# A nanobody against a ribonuclease P protein

A tyrosine stands out at this site, an aromatic ring on a helix otherwise rich in charged residues. Beside it lie strands bearing lysines and several hydrophobic side chains. The target is the ribonuclease P protein component of an Acidobacteriota bacterium, and the binder is a nanobody. All structures and binding effects here are computed, not measured, and may be mistaken.

Target sequence: MHGDEPYPLKPQGLPSNHRVRKRRDFERAYEEGKKVVTSEFALFARPNGLVHSRIGITTTRKLGTAVTRNKARRLVREAYRRHRNQIPTGFDFVFVVRSPLLDQKPSGLASILMAAAHQASQETVTA

Starting binder: DVQLQASGGGSVQAGGSLRLSCVASQNPSIFDNMGWYRQVPGSQRERVALIVEEITFYAGSVEGRFTISRDNAKNSIYLQMNNLKPEDSAVYYCRAKAGRSYWGQGTQVTVSS

Modelled complex:
Amino acid sequence: MHGDEPYPLKPQGLPSNHRVRKRRDFERAYEEGKKVVTSEFALFARPNGLVHSRIGITTTRKLGTAVTRNKARRLVREAYRRHRNQIPTGFDFVFVVRSPLLDQKPSGLASILMAAAHQASQETVTA
Amino acid sequence: DVQLQASGGGSVQAGGSLRLSCVASQNPSIFDNMGWYRQVPGSQRERVALIVEEITFYAGSVEGRFTISRDNAKNSIYLQMNNLKPEDSAVYYCRAKAGRSYWGQGTQVTVSS
């Protein structure tokens, strides 16, 4: 009867398998990932071995209240979702939010995020 | 090229404290991350603490006892080690990553019962 399917209507959520959730995976992105810095965030990209990319979002108390931090997470997720088909696959992308992000228009943030994700996904050739 | 100098090791009784320092030859803002690692002879080097932007991470065995910090004006990171235990005895290394990893020389920490 009620053992049926909960309807997973998530108005703003990414599927859970498209999010970096484990502390260890955040740490590996920070330790091993390629860093790209913008005024809105620092981005760390690490190959994940999956067929899709995942997004992780870090906010600190310096950013503000819990409401402000949740707003920042929503802005990053929405910007990512808008361009997911254009963003490279197979990476864990971890964003460390900076306060100027809160002042960005949604389309501007999405463009900044997409450019940063492409830059962070590019190989660094070293001898 | 990047050079790192670690210092502050020594011998201490269990329950004591030590503070490790690592000075980088360049401003830490150029690094993707910095951290402290330790190695006991015959074992692999293990991560103890990592600092990235202003976010810190710790190995479970040291969480609550060790604190990593950074002072960009002095091109330095530190490891404050409190409530030291004999199992914390190891050679401690600092590391900075900017594309590749750069390692400091080790500094020995010895904790007696």

Numbering runs sequentially along each chain, without an antibody scheme. The tyrosine is the target's Tyr30, near Glu27, Glu31 and Glu32. The binder meets the site with its three CDR loops and some framework residues. Each step edits the binder and is compared with the running best, initially the starting design.

## Step 1: D32G and L50A

Q: If the binder carried D32G and L50A, would its predicted binding get stronger?

A: No, it would weaken. Asp32 in CDR1 rests against the target's Lys35, and Leu50 in CDR2 against the target's Tyr30 and Glu31. The variant cannot be placed reliably, so its contacts are unknown. Trimming both side chains probably removes useful packing, but neither edit can be singled out. Both are dropped.

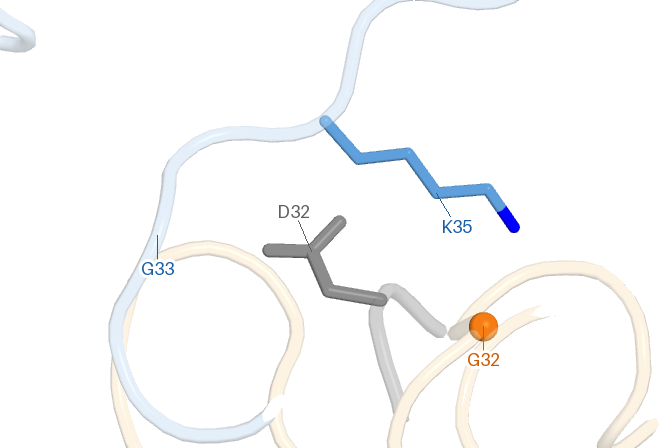
D32G near the target's Gly33 and Lys35, with the variant laid onto the earlier pose, the old side chain gray, the new orange and target residues blue. The close-ups each come from a single predicted structure, whose polar contacts are dashed; some don't hold up in repeat predictions, and the text doesn't count them.

## Step 2: I55L and A98R

Q: Good or bad for predicted binding: I55L with A98R?

A: Good. In CDR2, Ile55 lies against the target's Thr58 and Val96. Leucine keeps both and reaches Tyr30 too, perhaps because it branches farther from the backbone. Binder position 98, in CDR3, makes no lasting contact as alanine or arginine. Both edits enter the running best.

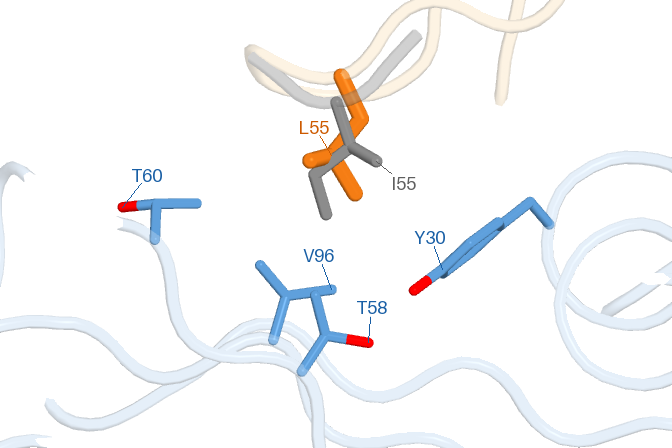
I55L with the target's Tyr30, Thr58, Thr60 and Val96.

## Step 3: F57D

Q: Is F57D predicted to be deleterious to binding?

A: Yes, severely. Phe57 in CDR2 sits against the target's Glu27 and Tyr30. Aspartate gains a salt bridge to the target's Arg23, but leaves Tyr30 and puts a negative charge beside Glu27. Repulsion and lost hydrophobic contact probably outweigh the new bridge. Phe57 stays.

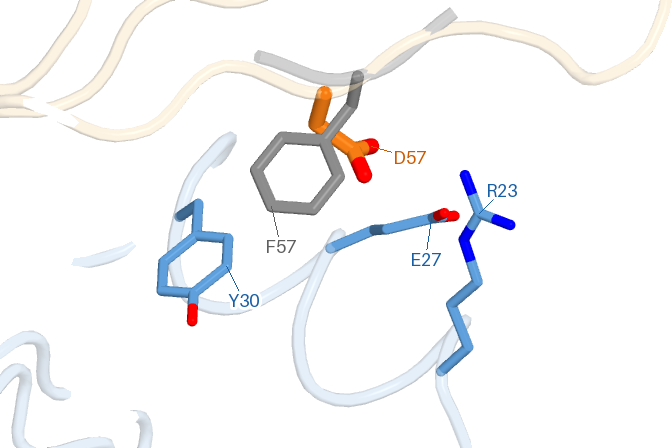
F57D with the target's Arg23, Glu27 and Tyr30.

## Step 4: D32H

Q: Is D32H bad news for predicted binding?

A: Yes, it suffers. Histidine touches the target's Lys35 just as aspartate does. Elsewhere, the binder's Glu53 and Arg95 gain contacts, while its Lys97 loses a hydrogen bond to the backbone of the target's Glu32. These mixed shifts give no clear explanation. The edit is dropped.

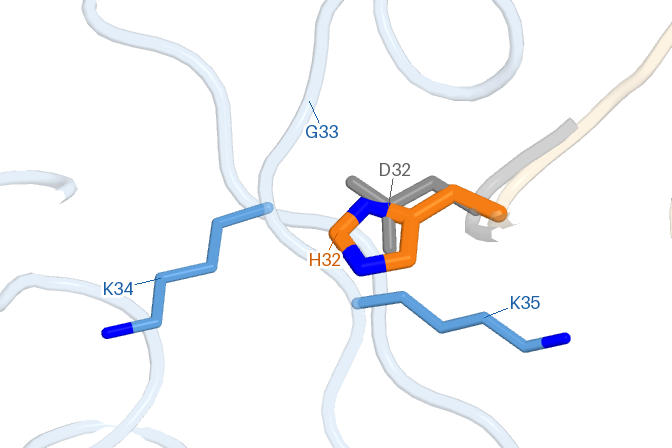
D32H with the target's Gly33, Lys34 and Lys35.

## Step 5: E54R

Q: Would E54R strengthen binding in the prediction?

A: No, it would weaken it. Glu54 in CDR2 hydrogen-bonds to the target's Thr60 and forms a salt bridge with its Lys62. Arginine holds no stable contact, presumably because a positive side chain is a poor partner for lysine. Glu54 stays.

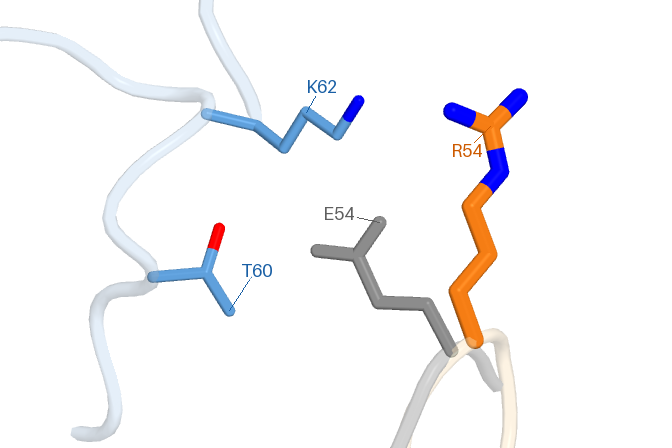
E54R with the target's Thr60 and Lys62.

## Step 6: R98A

Q: Is R98A expected to be good or bad for binding?

A: Neither. Binder position 98 has no persistent target contact with either side chain. Since undoing A98R makes little difference, the gain in step 2 appears to belong to I55L. The running best keeps its Arg98.

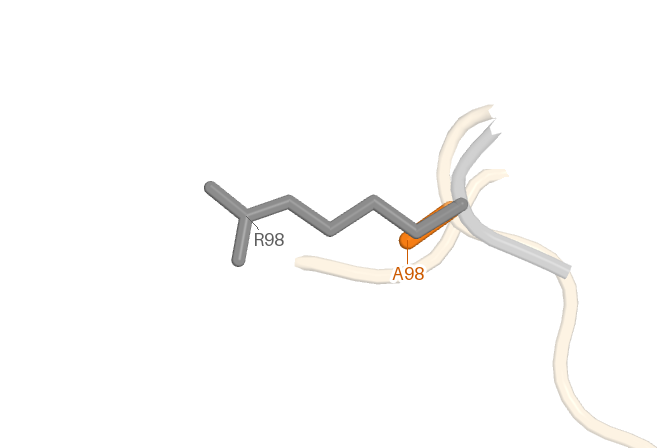
R98A, with no target residue close enough to draw.

## Step 7: V52A and K97R

Q: Are V52A and K97R together deleterious to predicted binding?

A: No, they are advantageous. In CDR2, Val52 touches the target's Tyr30 and Phe44, while alanine touches only Phe44. In CDR3, Arg97 keeps the lysine's hydrogen bond to the backbone of the target's Glu32.

The binder's Ser29 and Asp32 gain hydrogen bonds with the target's Lys35, though the binder's Glu53 loses a salt bridge to the target's Arg98. The binder may be settling differently, but the credit cannot be divided. Both edits are carried forward.

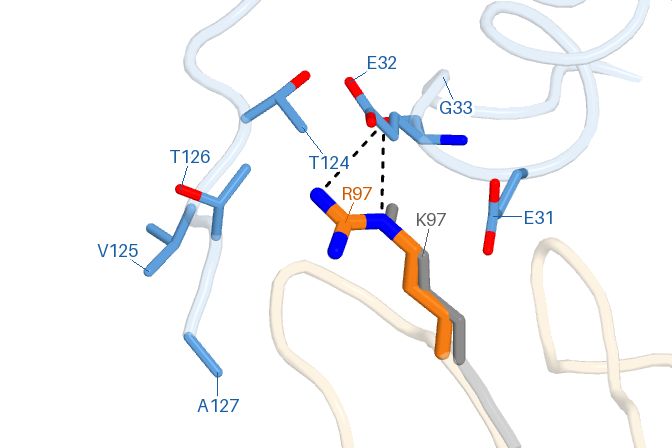
K97R with the target's Glu31 to Gly33 and Thr124 to Ala127.

## Step 8: P28L

Q: Does P28L spell trouble for predicted binding?

A: No, it rises. Neither proline nor leucine at this CDR1 position stays in touch with the target, and the binder's Ser29 and Glu53 each lose a contact. The contacts do not explain the gain, though removing proline could let the loop relax. Leu28 joins the running best.

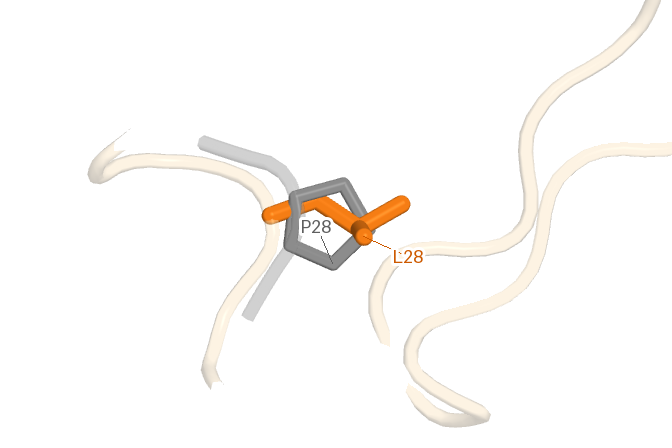
P28L, with no target residue near enough to show.

## Step 9: L50P and F57W

Q: With L50P and F57W, would the binder be expected to hold more tightly?

A: No, less tightly. Leu50 covers the target's Tyr30 and Glu31, whereas proline only grazes Glu31. Trp57 keeps the phenylalanine's contacts with Glu27 and Tyr30 and adds Glu31. Lost packing or backbone strain at position 50 could be responsible, as could the larger ring. Neither edit is kept.

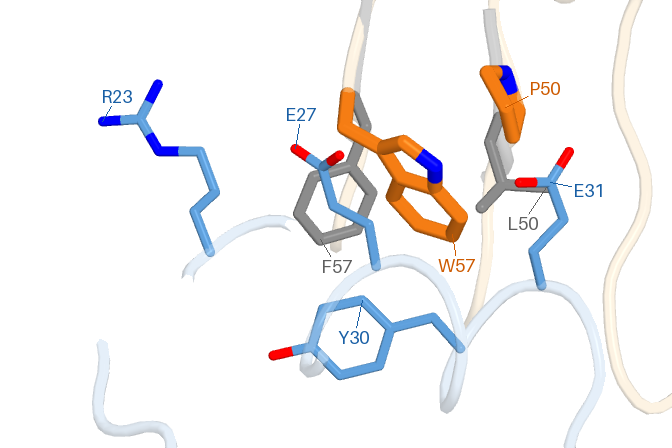
F57W and L50P with the target's Arg23, Glu27, Tyr30 and Glu31.

## Step 10: A52L

Q: Good or bad for modelled binding: A52L?

A: Very bad. Alanine touches only the target's Phe44. Leucine also reaches Tyr30, while the binder's Phe57 loses contact with the target's Glu27. An added contact need not help: the space by these two target rings is probably too tight for leucine. Ala52 stays.

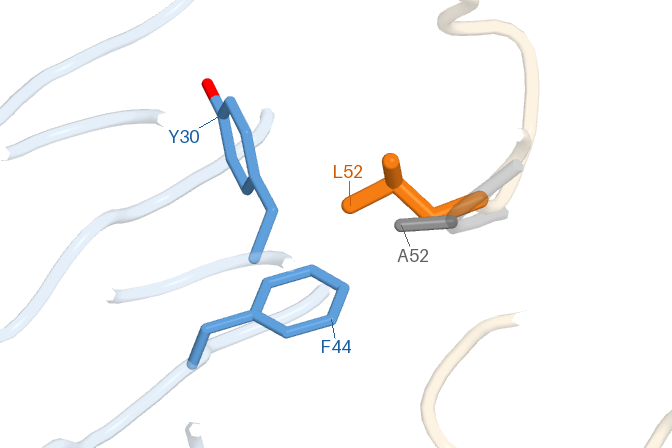
A52L with the target's Tyr30 and Phe44.

## Step 11: F57L

Q: Is F57L expected to harm binding?

A: No, it is advantageous. Leucine keeps the phenylalanine's contacts with the target's Glu27 and Tyr30. Meanwhile, the binder's Glu53 gains contact with the target's Val37 and Ala42, and its Glu54 with Val96. A smaller side chain that remains hydrophobic may let CDR2 sit closer. The edit is carried forward.

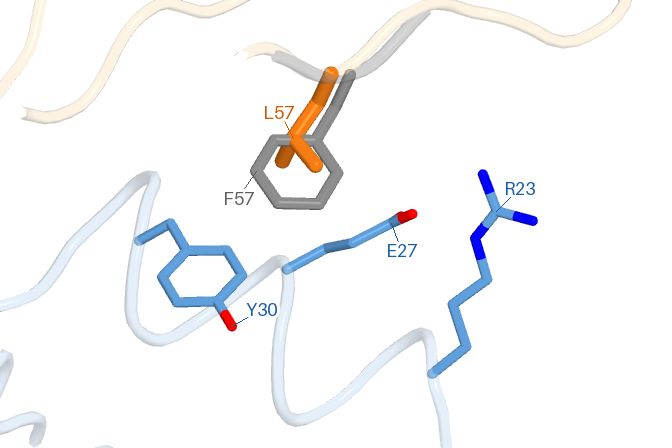
F57L with the target's Arg23, Glu27 and Tyr30.

## Step 12: A52L alongside Leu57

Q: With Leu57 in place, is A52L bad news for predicted binding?

A: Yes, it suffers badly. Leucine again adds the target's Tyr30 to alanine's lone contact, Phe44. The binder's Glu54 gains a salt bridge to the target's Lys35, but its Phe31 and Asp32 lose their hydrogen bonds with that residue. Bulk here seems to unseat CDR1. Ala52 remains.

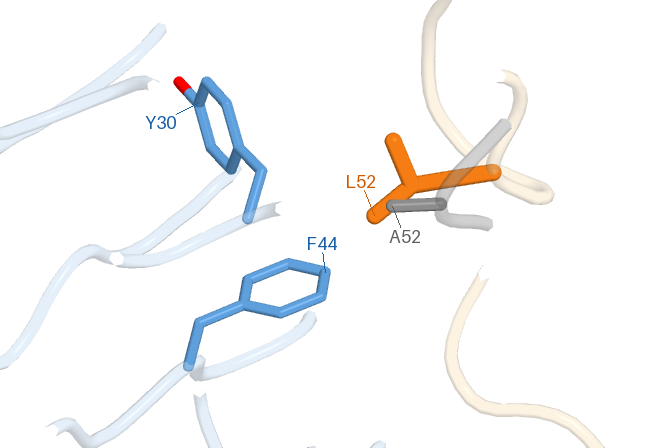
A52L beside the target's Tyr30 and Phe44.

## Step 13: R97Y

Q: If the binder carried R97Y, would its computed binding get stronger?

A: No, it would stay about the same. Like arginine, tyrosine lies against the target's Glu32 and hydrogen-bonds to its backbone. Lysine does so too, which suggests that this contact needs no particular side chain, nor a positive charge. Arg97 is retained.

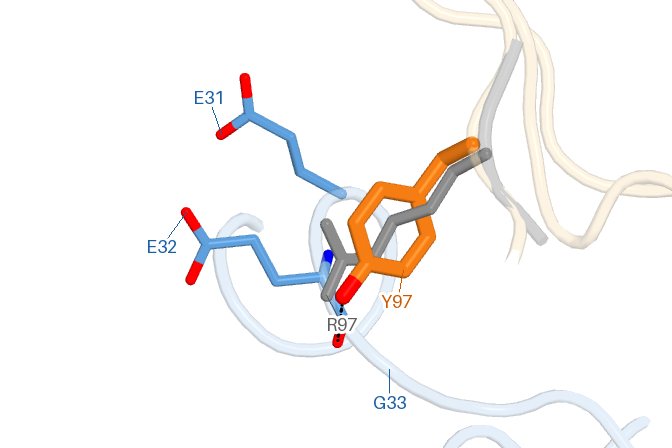
R97Y with the target's Glu31, Glu32 and Gly33.

## Step 14: D32Y and A52L

Q: Good or bad for predicted binding: D32Y with A52L?

A: Bad. Tyrosine keeps aspartate's contacts with the target's Lys34 and Lys35 but lacks its hydrogen bond to the Lys35 backbone. Leu52 once more touches Tyr30 as well as Phe44, so crowding is a likely cause. The loss is milder than with A52L alone, for reasons the contacts leave unclear. Both edits are dropped.

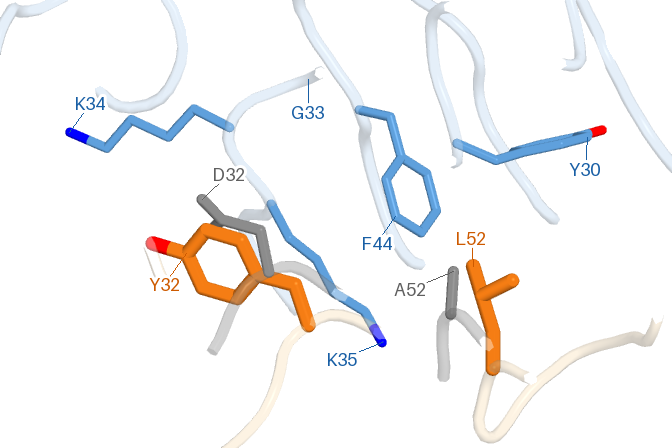
D32Y and A52L with the target's Tyr30, Lys34, Lys35 and Phe44.

## Step 15: A52P and G99S

Q: Is the pair A52P and G99S deleterious in the prediction?

A: Yes, binding is expected to weaken. Proline adds the target's Tyr30 to the Phe44 contact, while the binder's Leu50 loses Tyr30 and its Asn33 loses Glu31. In CDR3, Gly99 only brushes the target's tail, whereas serine hydrogen-bonds to the Thr124 backbone. Crowding at position 52 would fit, though neither edit is isolated. The running best is unchanged.

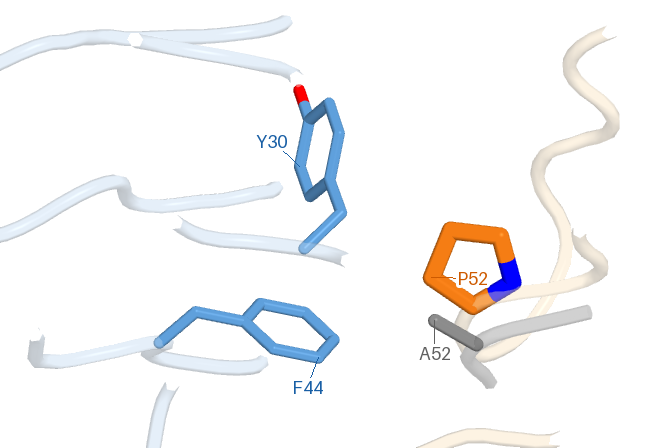
A52P with the target's Tyr30 and Phe44.

## Step 16: S29A and N33I

Q: Are S29A and N33I bad news for modelled binding?

A: Yes, it suffers greatly. In CDR1, Asn33 hydrogen-bonds to the backbone of the target's Tyr30 and Glu31, while isoleucine merely leans on Tyr30. Ala29 lacks the backbone hydrogen bond that Ser29 makes to the target's Lys35. Losing these polar links probably matters, but the edits come together. Neither is kept.

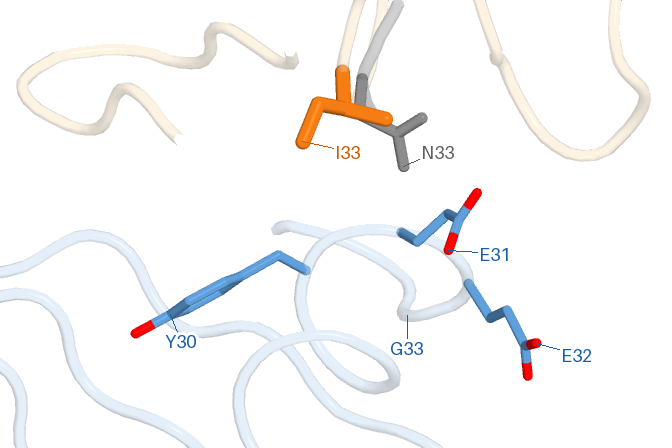
N33I with the target's Tyr30, Glu31, Glu32 and Gly33.

## Step 17: N33L

Q: Would N33L alone make predicted binding stronger?

A: No, far weaker. Leucine still touches the target's Glu31 but loses both of asparagine's hydrogen bonds, and new bonds from the binder's Arg95 and Arg97 do not compensate. Leucine is close to asparagine in size, so the missing amide is the likely cause, probably in step 16 too. Asn33 stays.

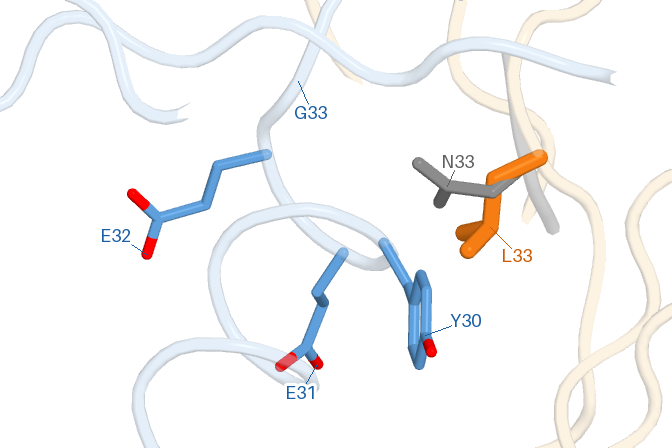
N33L with the target's Tyr30, Glu31, Glu32 and Gly33.

## Step 18: F31I

Q: Good or bad for computed binding: F31I?

A: Neither. This CDR1 residue hydrogen-bonds to the target's Lys35 through its own backbone, which isoleucine does too. The binder's Arg97 loses its hold on the target's Glu32 at no evident cost. Phe31 is retained.

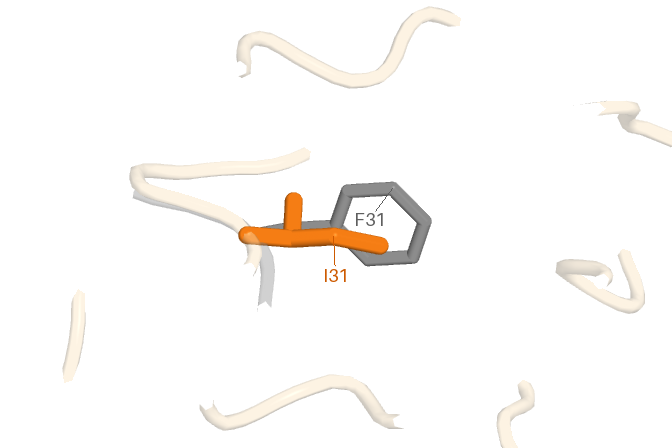
F31I, with no target residue close enough to draw.

## The overall best

The best design comes from step 11 and carries P28L, V52A, I55L, F57L, K97R and A98R. It is predicted to bind far better than the start, with a confidently modelled interface.

Final binder: DVQLQASGGGSVQAGGSLRLSCVASQNLSIFDNMGWYRQVPGSQRERVALIAEELTLYAGSVEGRFTISRDNAKNSIYLQMNNLKPEDSAVYYCRARRGRSYWGQGTQVTVSS

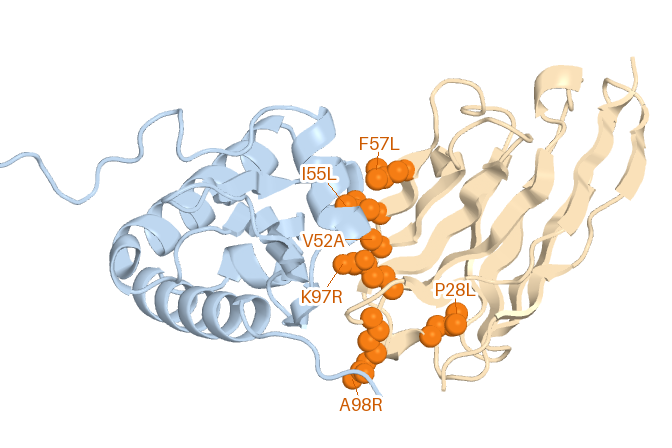
The whole final complex, with the target pale blue, the binder pale orange and the side chains that differ from the start as orange spheres.

## What this target wants

The predictions favor moderately sized hydrophobic side chains around the target's Tyr30, with leucines at binder positions 50, 55 and 57. Position 52, facing the target's Phe44, appears to need something as small as alanine.

Polar contacts surround this patch. The predictions favor Asn33 against the backbone of the target's Tyr30 and Glu31, Asp32 beside its Lys35, and Glu54 near its basic residues. The binder's Glu53 pairs with the target's Lys35 and Arg98, and framework residues Tyr37 and Arg47 engage Glu31, though these three are untested. Leucine is favored over proline at binder position 28 despite making no lasting contact, while positions 31, 97 and 98 tolerate the alternatives tried.

The predictions argue against bulk at binder position 52, a hydrophobic side chain at 33, a positive charge at 54, and a negative charge at 57, beside the target's Glu27.